The starting design is a 65-residue minibinder that lays its first two helices and their connecting loop against bacterial adenylate kinase, with its tail making further contacts.

Target sequence: MRLVLLGPPGVGKGTQAKQLEKKYRIPQISTGDILRASLRDGTPLGLRAKSYIEKGKLVPDDVIINLIRERLQKNDCKNGFILDGFPRSIPQAEALDIMLNELNTPLHSVVNIEVPGEKIINRLKNRRICRKCAKDFNLITNPPPADMKCPECGGEIFQRNDDKEVTIQNRLAVYDKETAPLIEYYSGKKILRTVNGYNKHEEVHDSIIMVLEGVH

Starting design: QSDPIEQAQNQLNVFLEQFLDGDNPEEDRELANEIVEIIAEELGLDAEEYRELKEYAEAWVEEFQ

In silico complex, binder last:
């Protein structure tokens, strides 16, 4: 099972990735985590990325693709993987397709977790988070304790600055410009699977399993 | 010449915009901290500038979530 997850900010994509990782026993692959490990270990690819970071320049797609290529060849990826956070552009999606073809490991599906923008705005503006452990709450669906102290760690519970409605609208606009075109790209390749993301996490997870395993 | 901390913040913005996805705040924070170390060393930031860059990165991670 070789997957890419797509969805707007606040859709719960990371939670779904973790549930799929457990279900299929395939690793969630974060490009950020791969890069961090490579930087720490001082690998050749990590040193190349470091030189771009030092100059304040974007890390080239070929460096990122090769980091992913190295990661996908590890034994824990033999049954598949979940890419989260990559690709983020059409050139990256094209480069990913070329690389996966070279490995003879084409994507099984691209899962698009869809939620109407109005629903994203409502979810995020009611979101509260523990400053210490990052546990999520929602004033409507999973309210924090009345004293605004995290029951897990005792940290302060607060609203993030980017959960304000104007900020949420701006983040959705960025998503539409950068990531939504990938929906059309993968639909054209007939591997896009769309699910309704406006439900409880367990129901969204069940919907994803249904589209991945085929109702037919 | 640019203020070293302003230059550091600008360089940090480029990288964090490229790589943070907001779905795993612990992983995002760890990556941001690694990048802060790289930029601080490259620009020769002093202790106060380094502390300011770390606080900027933490606010960025919290705001992105």

Binder helix 1 covers a largely nonpolar patch around target Leu35, Ile53 and Val59. The loop lies near target Lys13, Asp84 and Arg88, and helix 2 runs past target Asp33 and Arg36.

All structures and outcomes are computed, not measured, with binding judged by how a structure prediction model scores each interface. Each round alters the parent, the best design so far. Substituted residues are the binder's, and the partners they touch are the target's.

What happens with p.Phe19Asp and p.Glu34Tyr, when Phe19 rests against Leu35, Val59 and Ile64, and Glu34 touches Leu39 and pairs with Arg40?

Result: The variant is predicted to bind far worse and cannot be placed reliably on the target. Burying a charge in the nonpolar patch is a likely cause, though the loss of Glu34 may contribute.

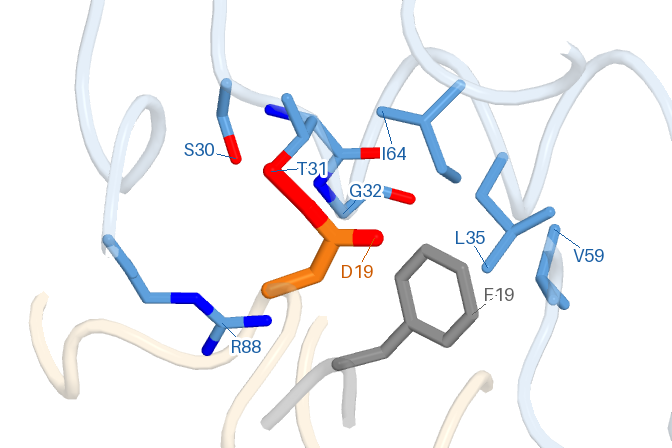
The p.Phe19Asp site, with the old side chain gray, the new one orange and target residues, including Leu35, Val59 and Ile64, blue. Each close-up shows one of several predicted models, with close polar atoms joined by dashes; the text goes by what most predictions agree on, which may be fewer bonds.

Phe15 touches Leu35 and Ile53, Asp23 pairs with Lys13 near Asp84, and Glu27 lies against Asp33. How do p.Phe15Val, p.Asp23Ser and p.Glu27Arg fare?

Result: This design is superior by the score and becomes the parent. Val15 keeps the Ile53 contact, Ser23 hydrogen-bonds to Asp84, and Arg27 forms a salt bridge with Asp33. Turning two repulsions between acids into favorable contacts probably helps, though no substitution is tested alone.

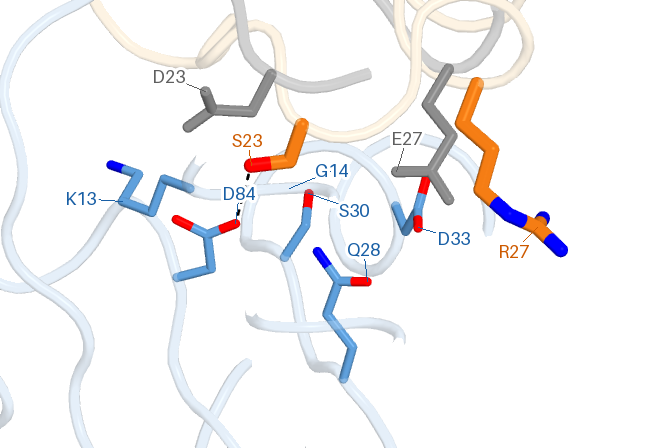
Substitutions p.Asp23Ser and p.Glu27Arg beside target Lys13, Asp33 and Asp84.

What of p.Phe19Met and p.Ala59Met, given that Phe19 now contacts Thr31, Gly32, Leu35, Val59 and Ile64, while Ala59 in helix 3 has no lasting partner?

Result: Predicted binding is worse. Met19 keeps the three nonpolar partners but loses Thr31 and Gly32, and Met59 finds no steady contact. A flexible chain may fill this hollow less fully than a ring.

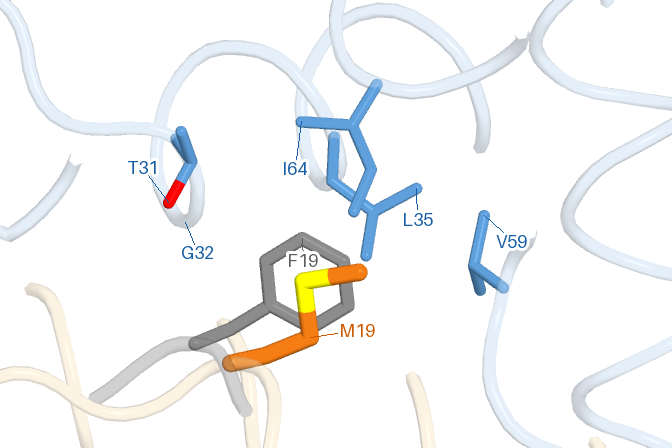
The p.Phe19Met site among target Thr31, Gly32, Leu35, Val59 and Ile64.

Val15 touches Ile53, Glu34 grazes Leu39 and Arg40, and Glu42 sits against Glu54. What do p.Val15Glu, p.Glu34Trp and p.Glu42Tyr do?

Result: The score is about level, so the parent stays. Glu15 adds Gly56 and a hydrogen bond to the Lys57 backbone, Trp34 lies on Arg36 and Arg40, and Tyr42 meets Glu54 and Lys55. These additions bring no evident net benefit.

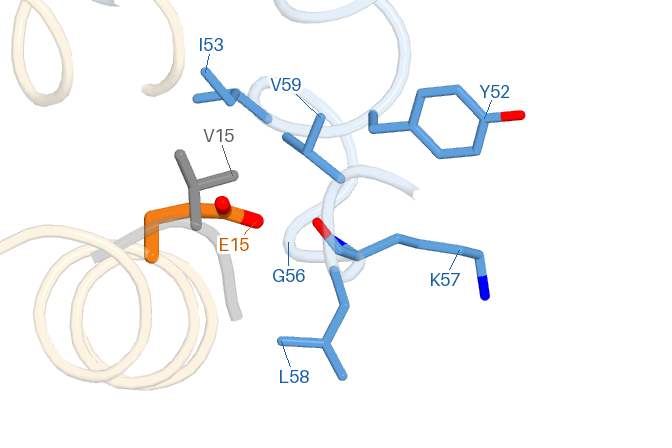
Substitution p.Val15Glu near target Ile53, Gly56 and Lys57.

How do p.Asp21Pro, p.Ile35Gln and p.Glu63Arg compare with the parent, where Asp21 is near Asp84, Ile35 touches Ile53, and Glu63 meets Asp162 and Arg171?

Result: Predicted binding is essentially unchanged, and none is kept. Backbone hydrogen bonds link Pro21 to Arg88 and Arg63 to Asp162 and Arg171, while Gln35 leaves Ile53. Reduced repulsion may offset the lost packing.

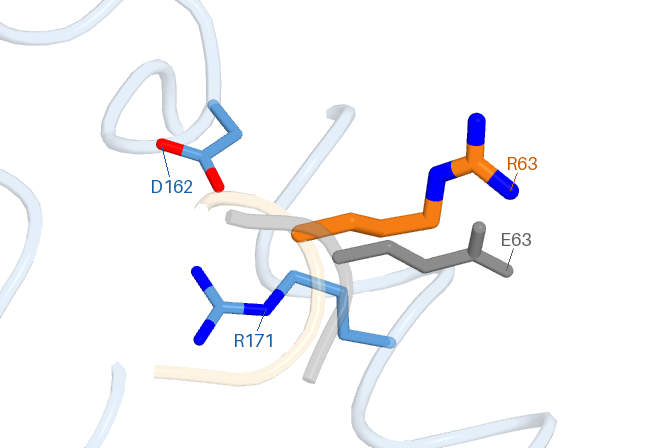
The p.Glu63Arg site by target Asp162 and Arg171, with the old binder overlaid on the new pose.

In helix 2, Glu30 forms a salt bridge with Arg36, and Leu31 nestles against Gly32, Leu35 and Arg36. What follows from p.Glu30Asp and p.Leu31Tyr?

Result: The pair is far inferior by the score. Asp30 hardly reaches Arg36, while Tyr31 keeps the same neighbors. The shorter acid seems unable to hold the salt bridge, and the larger ring may also fit poorly.

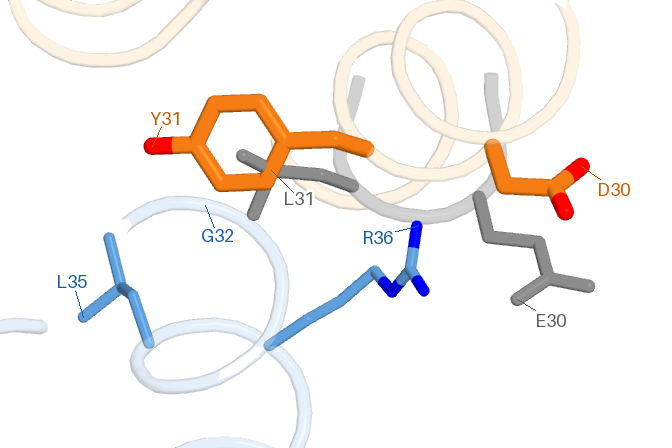
Substitutions p.Leu31Tyr and p.Glu30Asp against target Gly32, Leu35 and Arg36.

What if p.Phe19Ile replaces the ring beside Leu35 and Val59, and p.Glu30Asn replaces the acid paired with Arg36?

Result: Binding is predicted to be much worse, with no dependable placement of the binder. A branched chain may be a poor stand-in for the ring, and neutral asparagine cannot form a salt bridge. Either could be responsible.

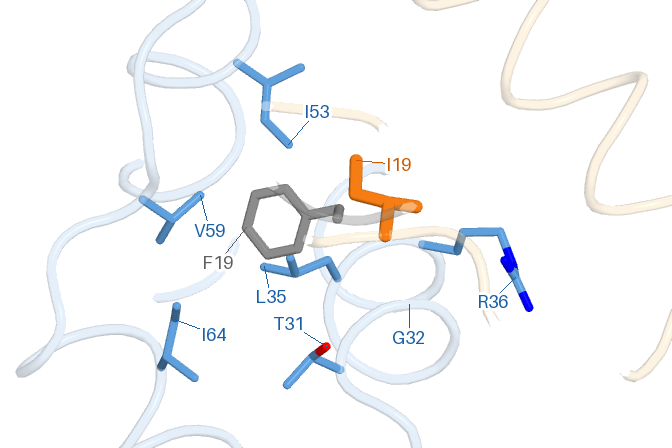
The p.Phe19Ile site with target Leu35, Ile53, Val59 and Ile64.

Gln18 touches Leu58 and hydrogen-bonds to the Val59 backbone, Ser23 bonds to Asp84, and the Glu62 backbone bonds to Arg160. What comes of p.Gln18Val, p.Ser23His and p.Glu62Tyr?

Result: By the score, the variant is inferior. Val18 loses Leu58 and Val59, His23 keeps the Asp84 bond and adds Gly14, and Tyr62 shifts to Arg131 and Phe158. Losing glutamine's reach and hydrogen bond is one plausible cost.

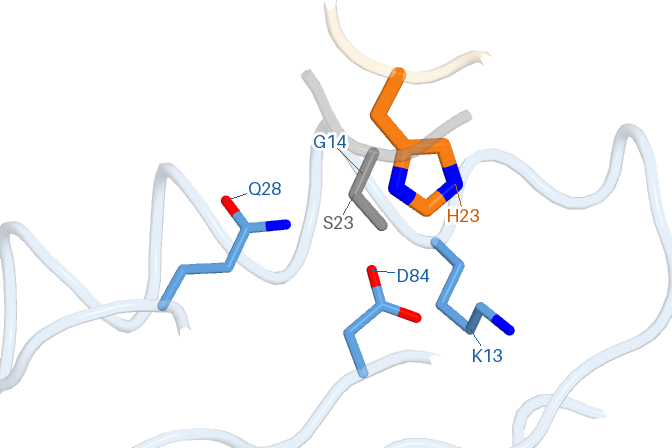
Substitution p.Ser23His near target Lys13, Gly14 and Asp84.

How do p.Glu17Pro and p.Gln65Asn fare, when Glu17 makes a backbone hydrogen bond to Arg88 and the terminal Gln65 contacts Arg127 and Arg160?

Result: The design is predicted to bind better, and both substitutions carry forward. Pro17 keeps the Arg88 bond, Asn65 only brushes the target, and binder Glu34 gains a salt bridge with Arg36. Proline may stiffen the end of helix 1, but the local contacts do not explain the gain.

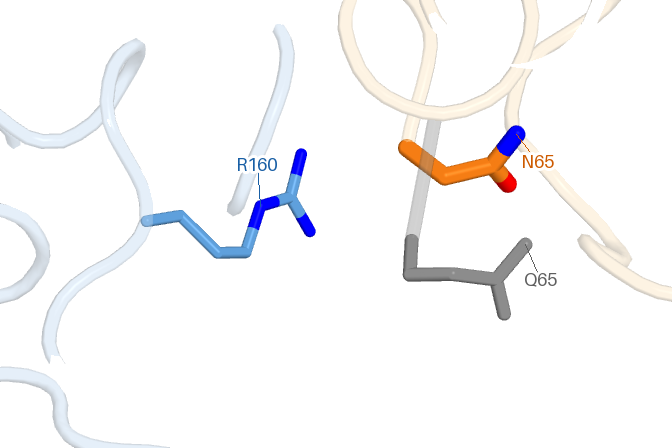
The p.Gln65Asn site beside target Arg160.

Gln11 bonds to the Glu54 backbone and touches Lys55 and Gly56, while Glu30 and Leu31 both engage Arg36. What is the effect of p.Gln11Asp, p.Glu30Lys and p.Leu31Gln?

Result: This round's variant is far inferior by the score. Asp11 keeps only Gly56, Gln31 keeps only Gly32, and target Arg36 loses both salt bridges. Lysine probably repels that arginine, compounding the other losses.

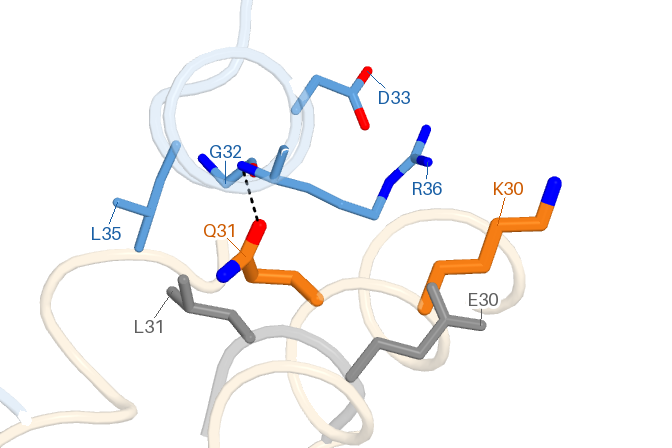
Substitutions p.Leu31Gln and p.Glu30Lys by target Gly32, Asp33 and Arg36.

What do p.Ala59Arg and p.Glu62Arg do in helix 3, where Ala59 has no regular partner and Glu62 makes a backbone bond to Arg160?

Result: The score hardly moves, and the parent stands. Arg59 makes no lasting contact, and Arg62 sits near the similarly charged Arg160. These positions appear tolerant.

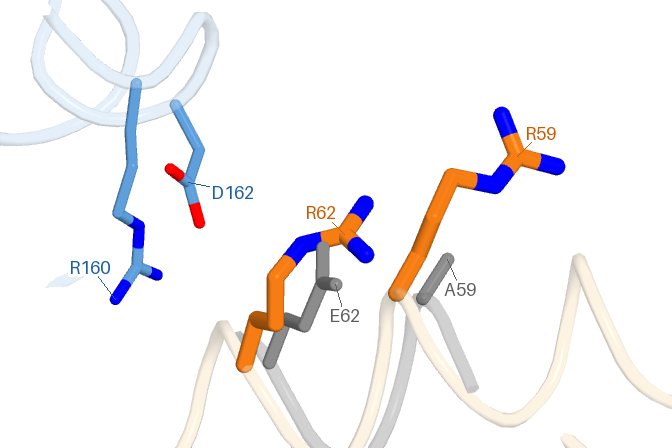
Substitutions p.Glu62Arg and p.Ala59Arg with target Arg160 and Asp162.

Leu20 in the loop bonds to Arg88 through its backbone. Does p.Leu20Gln matter?

Result: It is predicted to bind worse. Gln20 keeps the same bond, so the contacts leave the decline unexplained. Leucine may help support the loop's shape.

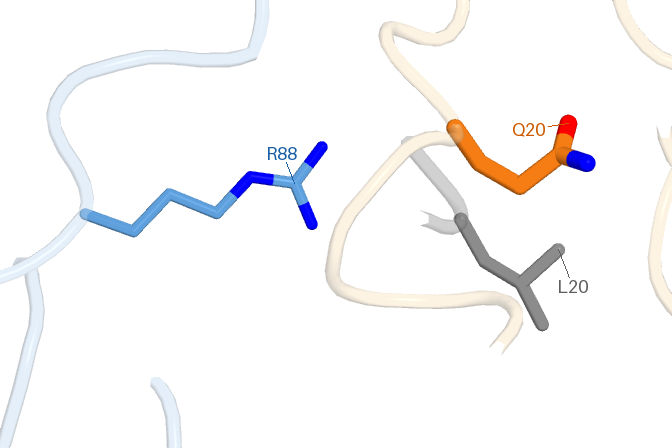
The p.Leu20Gln site next to target Arg88.

What about p.Val14Asp and p.Glu63Asp, where Val14 lies across Gly56, Lys57 and Leu58 and the Glu63 backbone bonds to Arg171?

Result: Predicted binding is far worse. Both aspartates make only glancing contact, and binder Gln11 and Val15 each lose a partner. A carboxylate, which prefers water, probably suits the close packing at position 14 badly, though the lost Arg171 bond may count too.

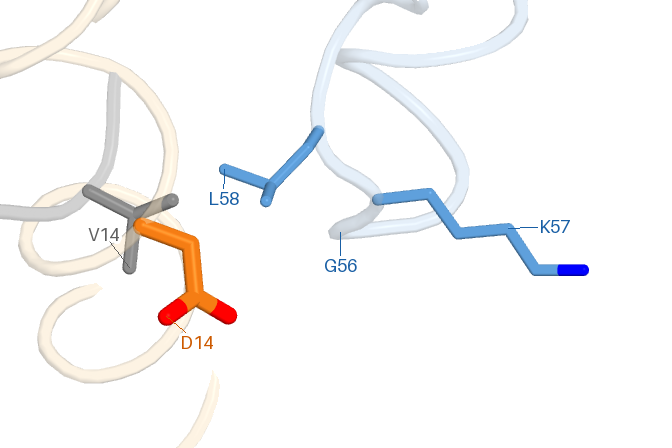
Substitution p.Val14Asp against target Gly56, Lys57 and Leu58.

Asp21 still sits near the acidic Asp84. How does p.Asp21Thr fare alone?

Result: It is superior by the score and gives the new parent. Thr21 rests against Asp84 and makes a backbone hydrogen bond to Lys13. Relief of repulsion likely helps, although the earlier variant containing Pro21 also removes this charge without a net gain.

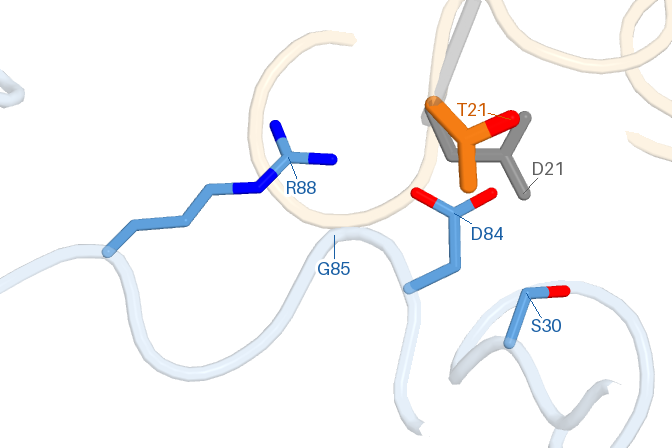
The p.Asp21Thr site among target Ser30, Asp84, Gly85 and Arg88.

With Thr21 contacting Lys13 and Asp84, and Glu42 facing Glu54, what do p.Thr21Ser and p.Glu42Arg bring?

Result: The two designs are comparable by the score, so neither substitution is kept. Ser21 only skims its neighbors, while Arg42 forms a salt bridge with Glu54. A loss and a gain may cancel, or both may matter little.

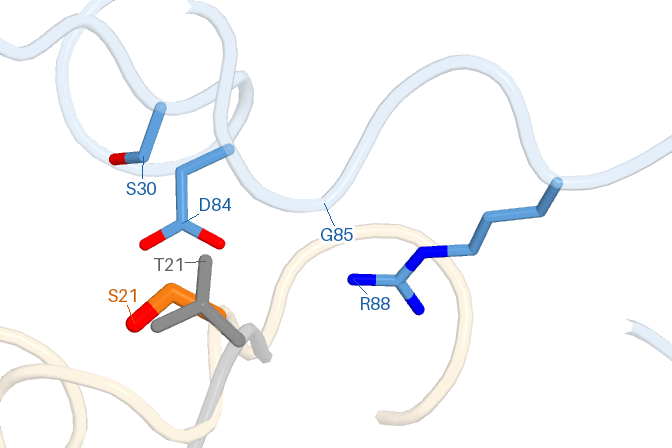
Substitution p.Thr21Ser near target Ser30, Asp84 and Arg88.

Gln11 bonds to the Glu54 backbone, Glu34 pairs with Arg36, and Glu62 has its backbone bond to Arg160. What happens with p.Gln11Leu, p.Glu34Met and p.Glu62Arg?

Result: The variant is predicted to bind worse. Leu11 retains Lys55 and Gly56, Met34 touches Arg36, Leu39 and Arg40, and Arg62 keeps its bond while leaning on Arg160. Nonpolar packing apparently fails to replace the lost hydrogen bond and salt bridge.

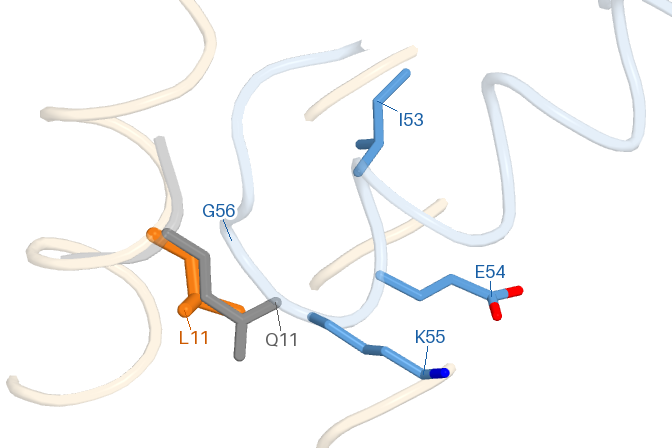
The p.Gln11Leu site beside target Glu54, Lys55 and Gly56.

And what if p.Gln11Leu and p.Glu34Met replace the same partners of Glu54 and Arg36, leaving binder Glu62 intact?

Result: This design is far inferior to the parent by the score. Leu11 and Met34 make the same contacts as in the previous round, again without the polar bonds. The comparison suggests that Arg62 softens the loss in this setting, despite showing no benefit when paired with Arg59.

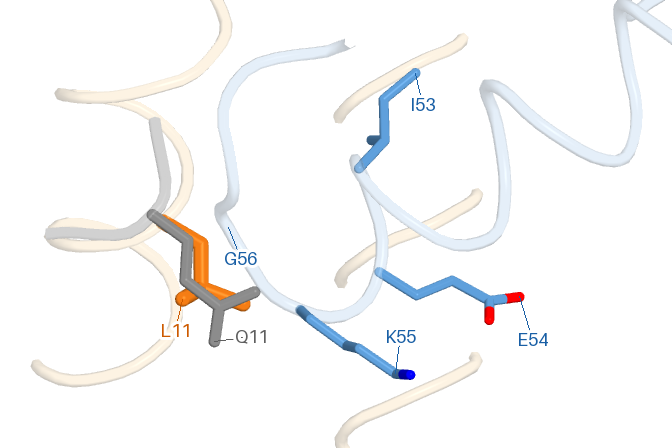
Substitution p.Gln11Leu with target Ile53, Glu54, Lys55 and Gly56.

Which design comes out best overall?

It carries p.Phe15Val, p.Glu17Pro, p.Asp21Thr, p.Asp23Ser, p.Glu27Arg and p.Gln65Asn. It is predicted to bind far better than the start, with a confidently modelled interface.

Final design: QSDPIEQAQNQLNVVLPQFLTGSNPERDRELANEIVEIIAEELGLDAEEYRELKEYAEAWVEEFN

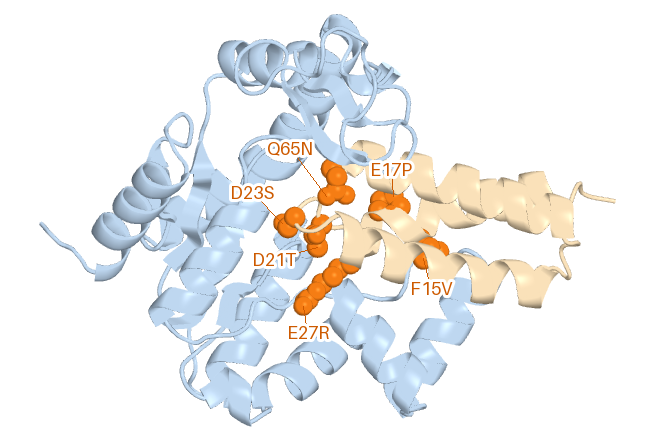
The whole final complex, with the target pale blue, the binder pale orange and side chains that differ from the start as orange spheres.

What does this target want from a binder?

In helix 1, the predictions favor an aromatic Phe19 against target Leu35 and Val59, a compact nonpolar Val14, and glutamines at 11 and 18 that hydrogen-bond to the target's backbone. In the loop, they favor keeping Leu20 and placing small, neutral polar residues at 21 and 23 beside target Asp84. In helix 2, they favor Arg27 opposite target Asp33, with Glu30, Leu31 and Glu34 around target Arg36.

The predictions argue against acids facing target Asp33 or Asp84, charges at binder positions 14 and 19, shortening or reversing the acid at 30, and trading the polar bonds at 11 and 34 for nonpolar contact. Most of these preferences are inferred from combined substitutions, with the most direct evidence at binder positions 20 and 21.